User: What is the target, and where does the binder sit on it? These are the sequences.

Target: MEIYDVSKSARYPEGVKYGLILTEPKTGKQVLMDNHHPKGPHIHINDQELSYEYIDEKKLIKDFKKLVLINMEVKI

Starting nanobody: QVQLVETGGGLVQAGGSLRLSCATSGFNLGNAISGWYRQAPGKERELVASILSPSNIKYADSVKGRFTISRDNAKNTISLEMNSLKPDDTAVYYCNIFSFLSPNSDNWGQGTQVTVSS

Predicted starting complex, target first:
């Protein structure tokens, strides 16, 4: 999980660069959220890609944790 | 402005069936995870079923083989078909949309009561 402050630009208009990924070793299932150029903000859940609207770091982390909870076998 | 409205709850005998429906507005269901959760008195709310796409559907172990979630993106509807109902299925059932294109990503309906008598 990597989140960096960067200068706002056409490439990073939100002023942040991030990459959050979890791969479940047993199944190979993956949840990824990143905003790397050229795609910009998006979500991968296995072979599916969804658009994402970045608001702030707190929301980003909360959304990632919920994506993992929904899509992975997490025992609590 | 978003809305989620559950219907189809009620009283049913054990072994019976119900179909829950969630009418939604203000969401892009194609860019969201839709789901049904339930909460029995004195228990935590638990995931019953979720759908991202026809190839990405999940069920709680307790309902596998008995419940079927579906989604009609064109009609903005999320459905849960519940078969072989048991008294342990008694709960308030909540429609949920986890939307990735809005500031409030986690959205809930008001709930519908399902009661399964023995």
């Amino acid at each position: 999980m990597e989140i960096y402050d960067v200068s706002k630009s056409a490439r990073y208009p939100e002023g942040v660069k991030y990459g959050l990924i979890l791969t479940e070793p047993k199944t190979g299932k993956q949840v990824l959220m990143d905003n790397h150029h050229p795609k910009g903000p998006h979500i991968h859940i296995n072979d599916q890609e969804l658009s994402y609207e970045y608001i702030d770091e707190k929301k980003l982390i909360k959304d990632f944790k919920k994506l993992v909870l929904i899509n992975m076998e997490v025992k609590i | 402005q978003v809305q989620l409205v559950e219907t189809g709850g009620g009283l049913v005998q054990a072994g019976g069936s119900l179909r829950l429906s969630c009418a939604t507005s203000g969401f892009n269901l194609g860019n969201a995870i839709s789901g049904w959760y339930r909460q029995a008195p004195g228990k935590e709310r638990e995931l019953v079923a979720s759908i991202l796409s026809p190839s990405n559907i999940k069920y709680a172990d307790s309902v596998k083989g008995r419940f079927t979630i579906s989604r009609d993106n064109a009609k903005n509807t999320i459905s849960l078909e519940m078969n072989s109902l048991k008294p342990d299925d008694t709960a308030v059932y909540y429609c949920n949309i986890f939307s990735f294109l809005s500031p409030n990503s986690d959205n809930w309906g008001q709930g519908t009561q399902v009661t399964v008598s023995s």

Expert: The target is a DUF4160 domain-containing protein from unclassified Deltaproteobacteria. The site combines hydrophobic strand residues I43, I45 and L50 with helix residues L67 and I70, alongside charged ones such as K29, K59, D63 and K66. Numbering is sequential along each chain, without an antibody scheme. All structures and outcomes here are computed, and none is measured.

User: Is the binder worse after L to F at position 101 and S to W at position 105?

Expert: Yes, it is predicted to bind worse. Originally, binder L101 rests against target S51 and Y52, and binder S105 hydrogen-bonds to target D63. The aromatics may fit poorly, but this design has no reliable pose to show it. The starting design stays.

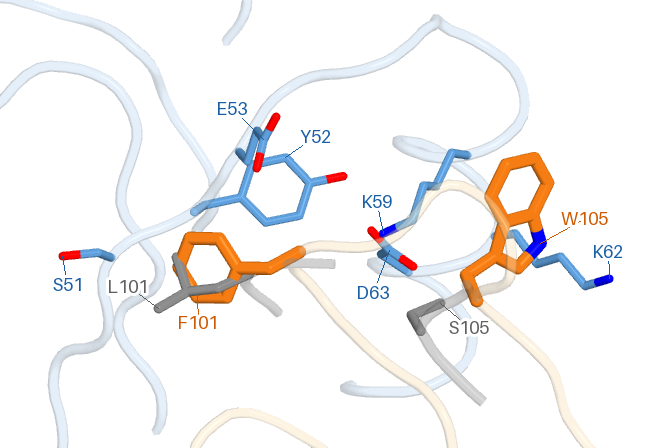
L to F at position 101 and S to W at position 105, with old side chains gray, new ones orange, and target residues including S51, Y52 and D63 blue. Each close-up shows one of several predicted models, with close polar atoms joined by dashes; a bond that most other predictions lack is treated as absent in the text.

User: Evaluate F to K at position 98 with S to F at position 105.

Expert: Predicted affinity decreases sharply. Binder F98 lies against target D63, K66, L67 and I70. Lysine would bring charge to that partly hydrophobic patch, and phenylalanine lacks the serine hydroxyl that bonds to target D63. Either could hurt, though the new placement is uncertain.

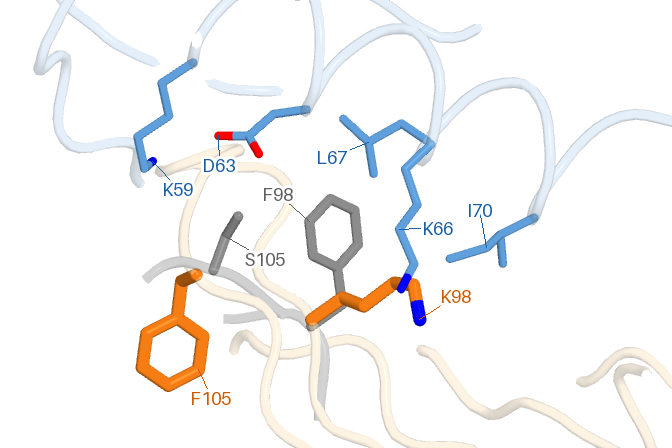
F to K at position 98 and S to F at position 105, overlaid on the earlier pose near target D63, K66 and L67.

User: Does G to N at position 30 with F to G at position 100 gain or lose affinity?

Expert: It gains a great deal of predicted affinity, becoming the best design so far. Position 30 only grazes target L50 either way. Glycine gives up the ring's contacts with target I43, L50, Y52 and L67 but keeps the backbone bond to target E53. Binder G100 and S105 both gain hydrogen bonds to target K59. The loop may settle better without the ring, though neither swap is tested alone. Both carry forward.

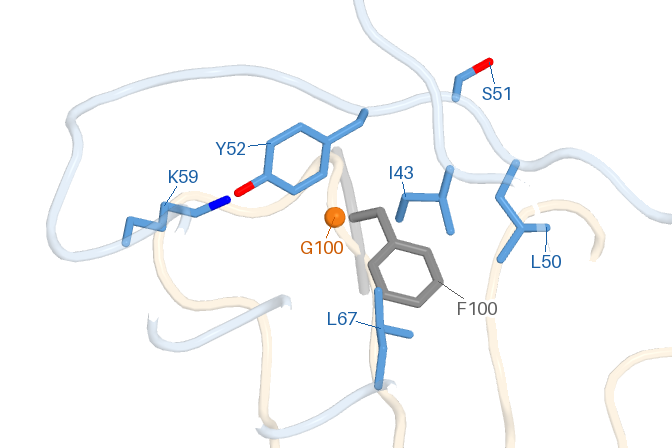
F to G at position 100, near target I43, L50, Y52 and K59.

User: So if I introduce N to R at position 31 and N to W at position 104, does binding go down?

Expert: Yes, predicted binding drops steeply. Binder N31 lies against target L50 and S51 and bonds to the latter's backbone, while arginine makes only a hydrogen bond to S51. Position 104 loses its faint contact with target K59 and K62. Binder K58 also loses a salt bridge to target E73, and binder S102 its bond to target K59, suggesting a wider disturbance.

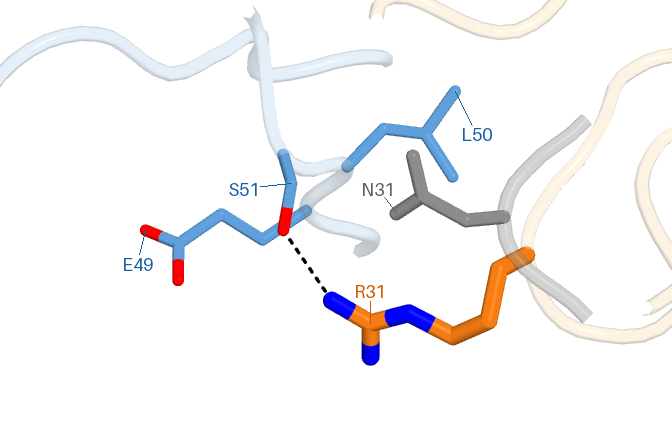
N to R at position 31, near target E49, L50 and S51.

User: What verdict would you give N to Q at position 56 with G to Y at position 100?

Expert: Unfavourable; predicted binding goes down. Position 56 trades a hydrogen bond to target Q48 for packing against it. Tyrosine reaches target I43 and L50 but loses glycine's backbone bonds to target E53 and K59. The added packing apparently fails to compensate.

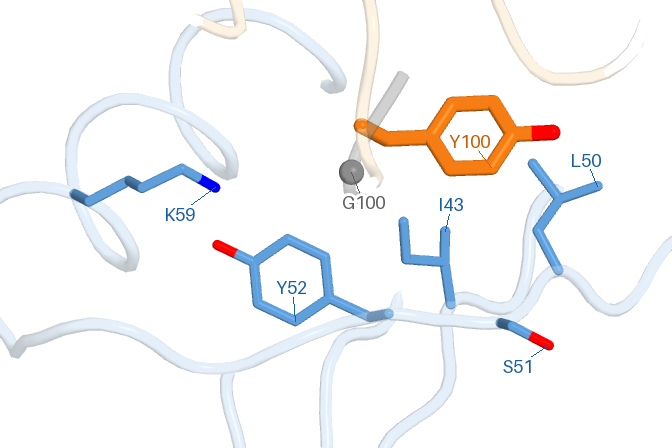
G to Y at position 100, near target I43, L50 and K59.

User: Is it a worse binder after I to L at position 33 and G to P at position 100?

Expert: Yes, it is modelled to bind worse. Leucine settles against target I70, which isoleucine only brushes. Proline meets target I43, L50 and Y52 and keeps the E53 bond, but not the K59 one. Its rigidity may suit this loop less than glycine's freedom.

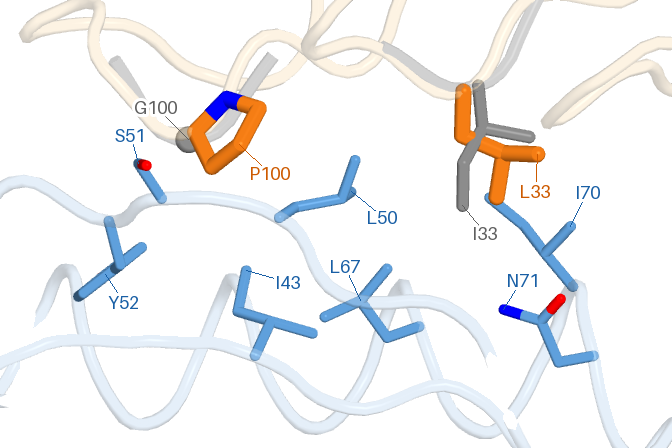
G to P at position 100 and I to L at position 33, near target I43, L50, Y52 and I70.

User: How do I to P at position 33 and L to V at position 52 affect affinity?

Expert: Computed affinity decreases. Proline turns light contacts into packing with target I45, L50, L67 and I70. Binder L52 covers target I45, Q48 and L50, whereas the shorter valine meets I45 and N71, with a backbone bond to Q48. Contacts shift elsewhere too, without clearly explaining the decline.

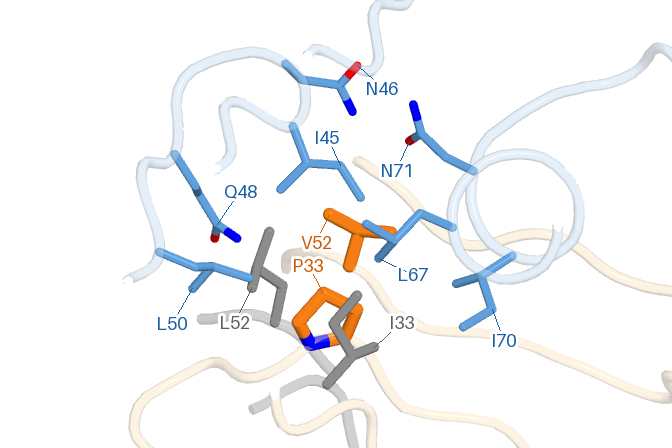
L to V at position 52 and I to P at position 33, near target I45, Q48, L50 and I70.

User: Does K to N at position 58 with S to D at position 99 gain or lose affinity?

Expert: It gains predicted affinity. Binder K58 forms a salt bridge with target E73 but sits near the like-charged target K29. Asparagine hydrogen-bonds to K29 instead, plausibly relieving repulsion. Binder I33 gains contact with target L50 and I70, and binder Y37 bonds to target K66. Position 99 has no stable contact either way, but could act indirectly. Both swaps join the best design so far.

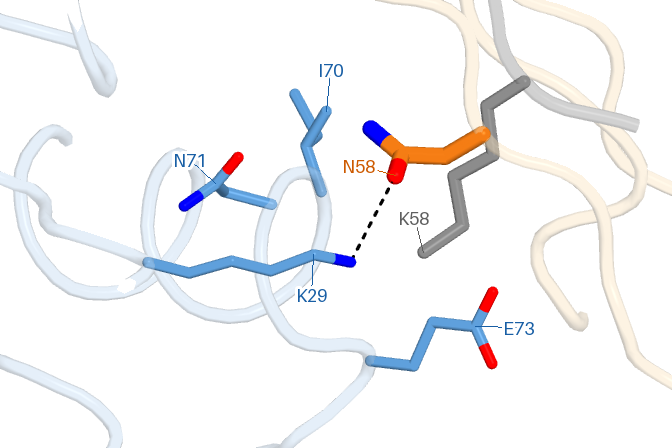
K to N at position 58, near target K29 and E73.

User: If I introduce Y to N at position 59 and F to V at position 98, does binding go down?

Expert: Yes, it is predicted to drop. Position 59 loses a marginal contact with target E73. Binder F98 spans target D63, K66 and L67, while valine reaches only I70. Poorer coverage of the helix may outweigh new backbone bonds from binder L101 to target S51 and E53.

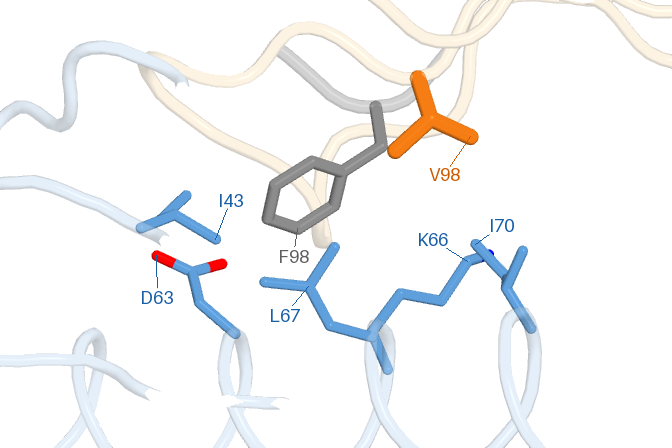
F to V at position 98, near target D63, K66, L67 and I70.

User: What is your verdict on N to S at position 31 with Y to F at position 59?

Expert: Neutral; predicted binding is flat, so neither is kept. Serine only skims target L50, giving up asparagine's packing and its bond to target S51, which therefore look dispensable. Either ring at position 59 just brushes target E73.

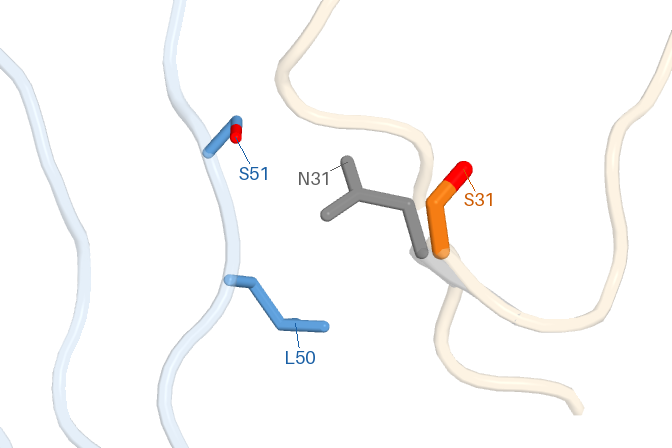
N to S at position 31, near target L50 and S51.

User: Is the binder worse after N to S at position 56 and N to V at position 96?

Expert: Yes, far worse in the prediction. Binder N56 only grazes target I45, N46 and Q48, as binder N96 does target K66. No dependable pose emerges afterwards, and such light contacts do not explain the loss.

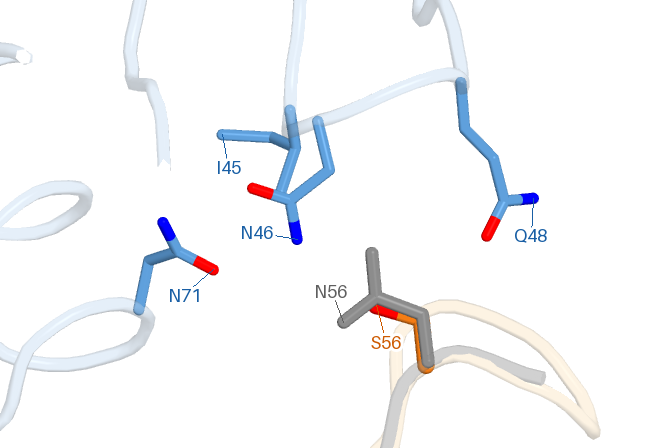
N to S at position 56, overlaid on the earlier pose near target I45, N46 and Q48.

User: Evaluate S to Y at position 105 with D to I at position 106.

Expert: Expected affinity decreases greatly. Binder S105 hydrogen-bonds to target K59 and D63, and binder D106 forms a salt bridge with target K66. The new pose is unresolved, but isoleucine cannot pair with that charge, and tyrosine may be too large for serine's place.

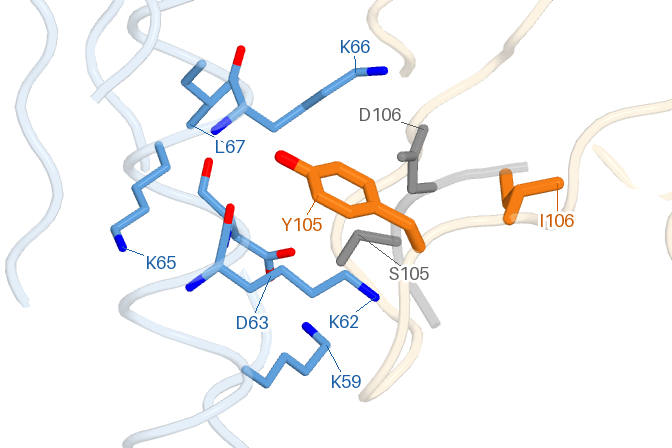
S to Y at position 105 and D to I at position 106, overlaid on the earlier pose near target K59, D63 and K66.

User: Does S to E at position 53 with F to L at position 98 gain or lose affinity?

Expert: It loses much of its predicted affinity and cannot be placed reliably. Binder S53 hydrogen-bonds to target Q48, where glutamate may be too long. Leucine may also cover target D63, K66 and L67 less well than the ring does.

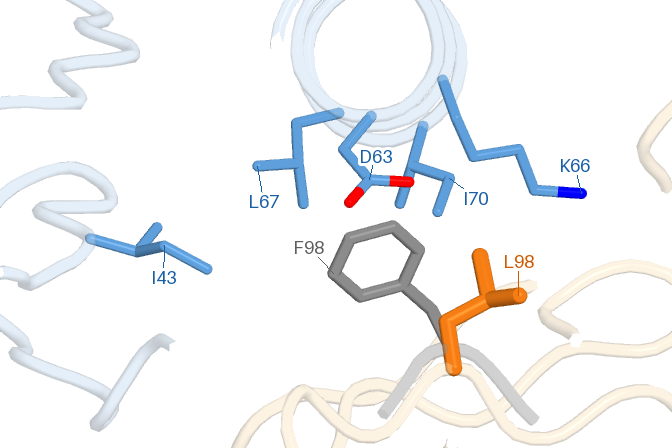
F to L at position 98, overlaid on the earlier pose near target D63, K66 and L67.

User: With Y to G at position 59 and S to Y at position 102, does binding go down?

Expert: Yes, modelled binding drops sharply. Position 59 stays marginal to target E73, while position 102 loses its backbone bond to target K59. Binder Y37 and F98 both lose contact with target K66, so a looser hold on the helix may contribute.

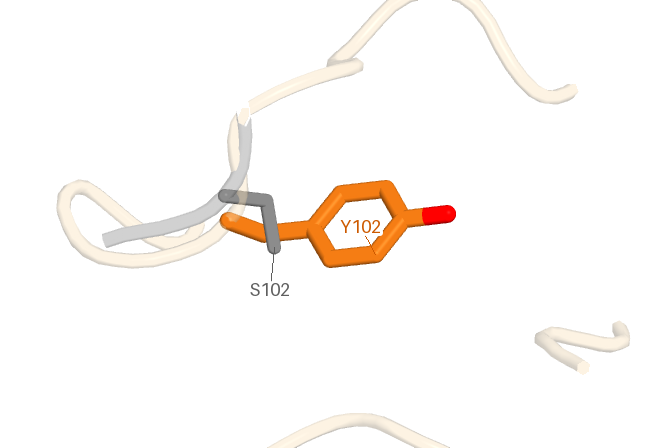
S to Y at position 102, with no target residue near enough to draw.

User: How would you judge N to K at position 58 with G to F at position 100?

Expert: Very unfavourable; predicted binding goes far down. Lysine replaces the hydrogen bond to target K29 with a nearby like charge. Phenylalanine regains target I43, L50, Y52 and L67 but loses the K59 bond. Both restore starting residues, which suggests that binder N30 and D99 cannot sustain the gains by themselves.

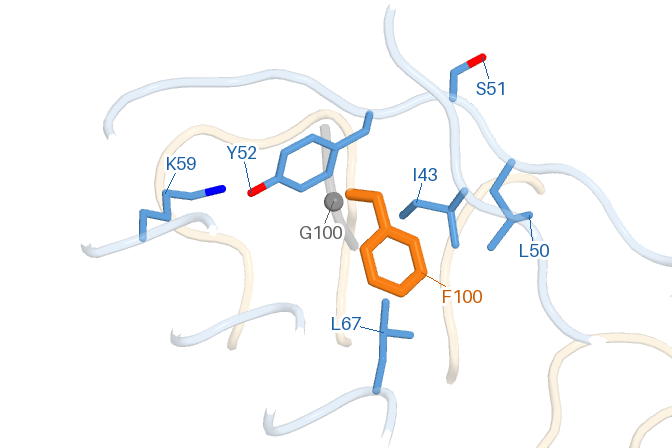
G to F at position 100, near target I43, L50, Y52 and L67.

User: Is the binder worse after N to A at position 31 and P to A at position 103?

Expert: No, it is predicted to bind about the same, and neither is kept. Position 31 again gives up its packing and its bond to target S51 at no evident cost. Position 103 lightly touches target I55 and K59 either way.

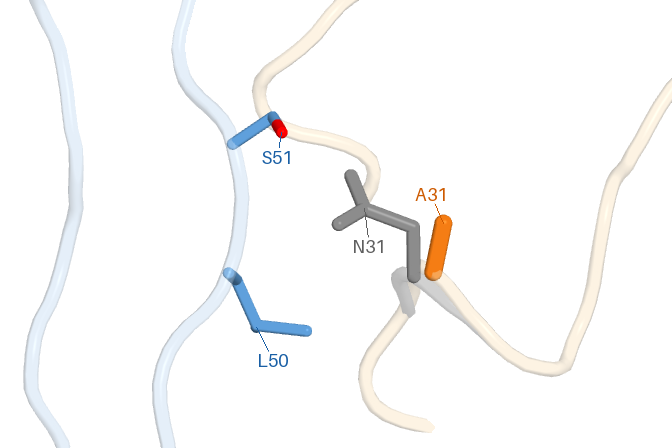
N to A at position 31, near target L50 and S51.

User: Evaluate N to Y at position 96 with N to F at position 104.

Expert: There is no discernible effect on predicted affinity, so the best design so far stands. Tyrosine lies against target K66 and I70, where asparagine only grazes K66, and position 104 stays peripheral. Binder I33 loses its packing and binder G100 its bond to target K59, so these are either offset or inessential.

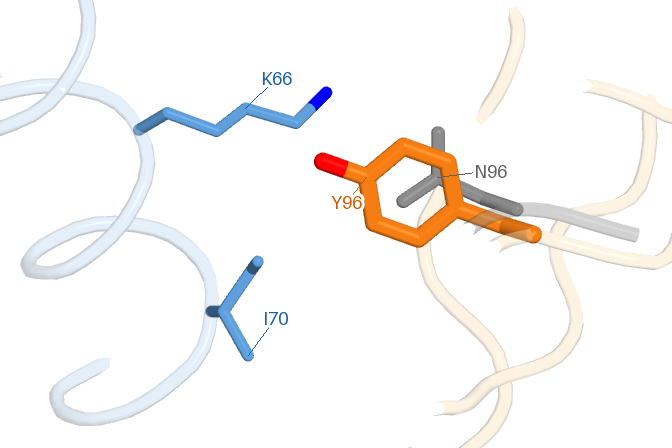
N to Y at position 96, near target K66 and I70.

User: Does F to L at position 98 with G to N at position 100 gain or lose affinity?

Expert: It loses predicted affinity heavily, leaving no trustworthy pose. Leucine removes the ring from target D63, K66 and L67, and asparagine may constrain the backbone that bonds to target E53 and K59. Their effects cannot be separated.

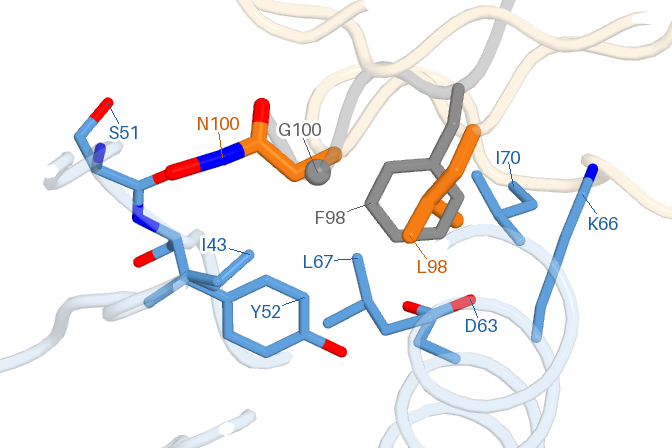
F to L at position 98 and G to N at position 100, near target Y52, D63, K66 and L67.

User: Which design is best overall?

Expert: It combines G to N at position 30, K to N at position 58, S to D at position 99 and F to G at position 100. It is predicted to bind far better than the start, with moderate confidence in its interface.

Its sequence: QVQLVETGGGLVQAGGSLRLSCATSGFNLNNAISGWYRQAPGKERELVASILSPSNINYADSVKGRFTISRDNAKNTISLEMNSLKPDDTAVYYCNIFDGLSPNSDNWGQGTQVTVSS

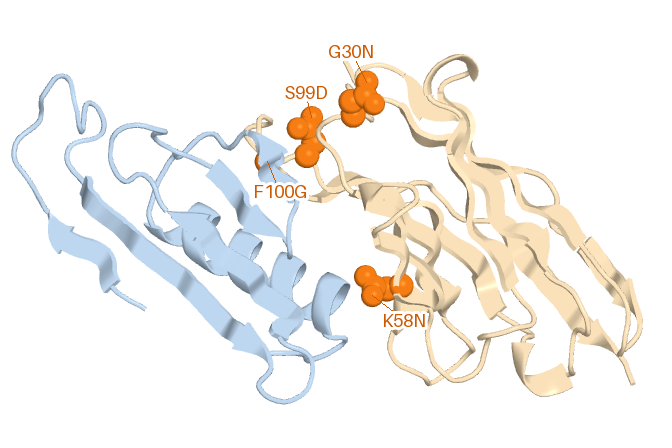
The final complex, with the target pale blue, the binder pale orange and side chains that differ from the start as orange spheres.

User: What does this target want from a binder?

Expert: The predictions favor a CDR3 loop with aromatic F98 against the target helix and flexible G100 pairing its backbone with target E53. Beside these, binder L101 covers target S51 and Y52, small polar S102 and S105 bond to target K59, and acidic D106 pairs with target K66. In CDR2, they favor hydrophobic L52 against target I45 and L50, small S53 bonding to target Q48, and neutral N58 beside target K29. Binder position 31 tolerates small residues.

The predictions argue against bulk or rigidity at binder position 100, positive charge at 58, losing the ring at 98, and large aromatics at 102 or 105. Because the swaps come in pairs, each preference remains an inference.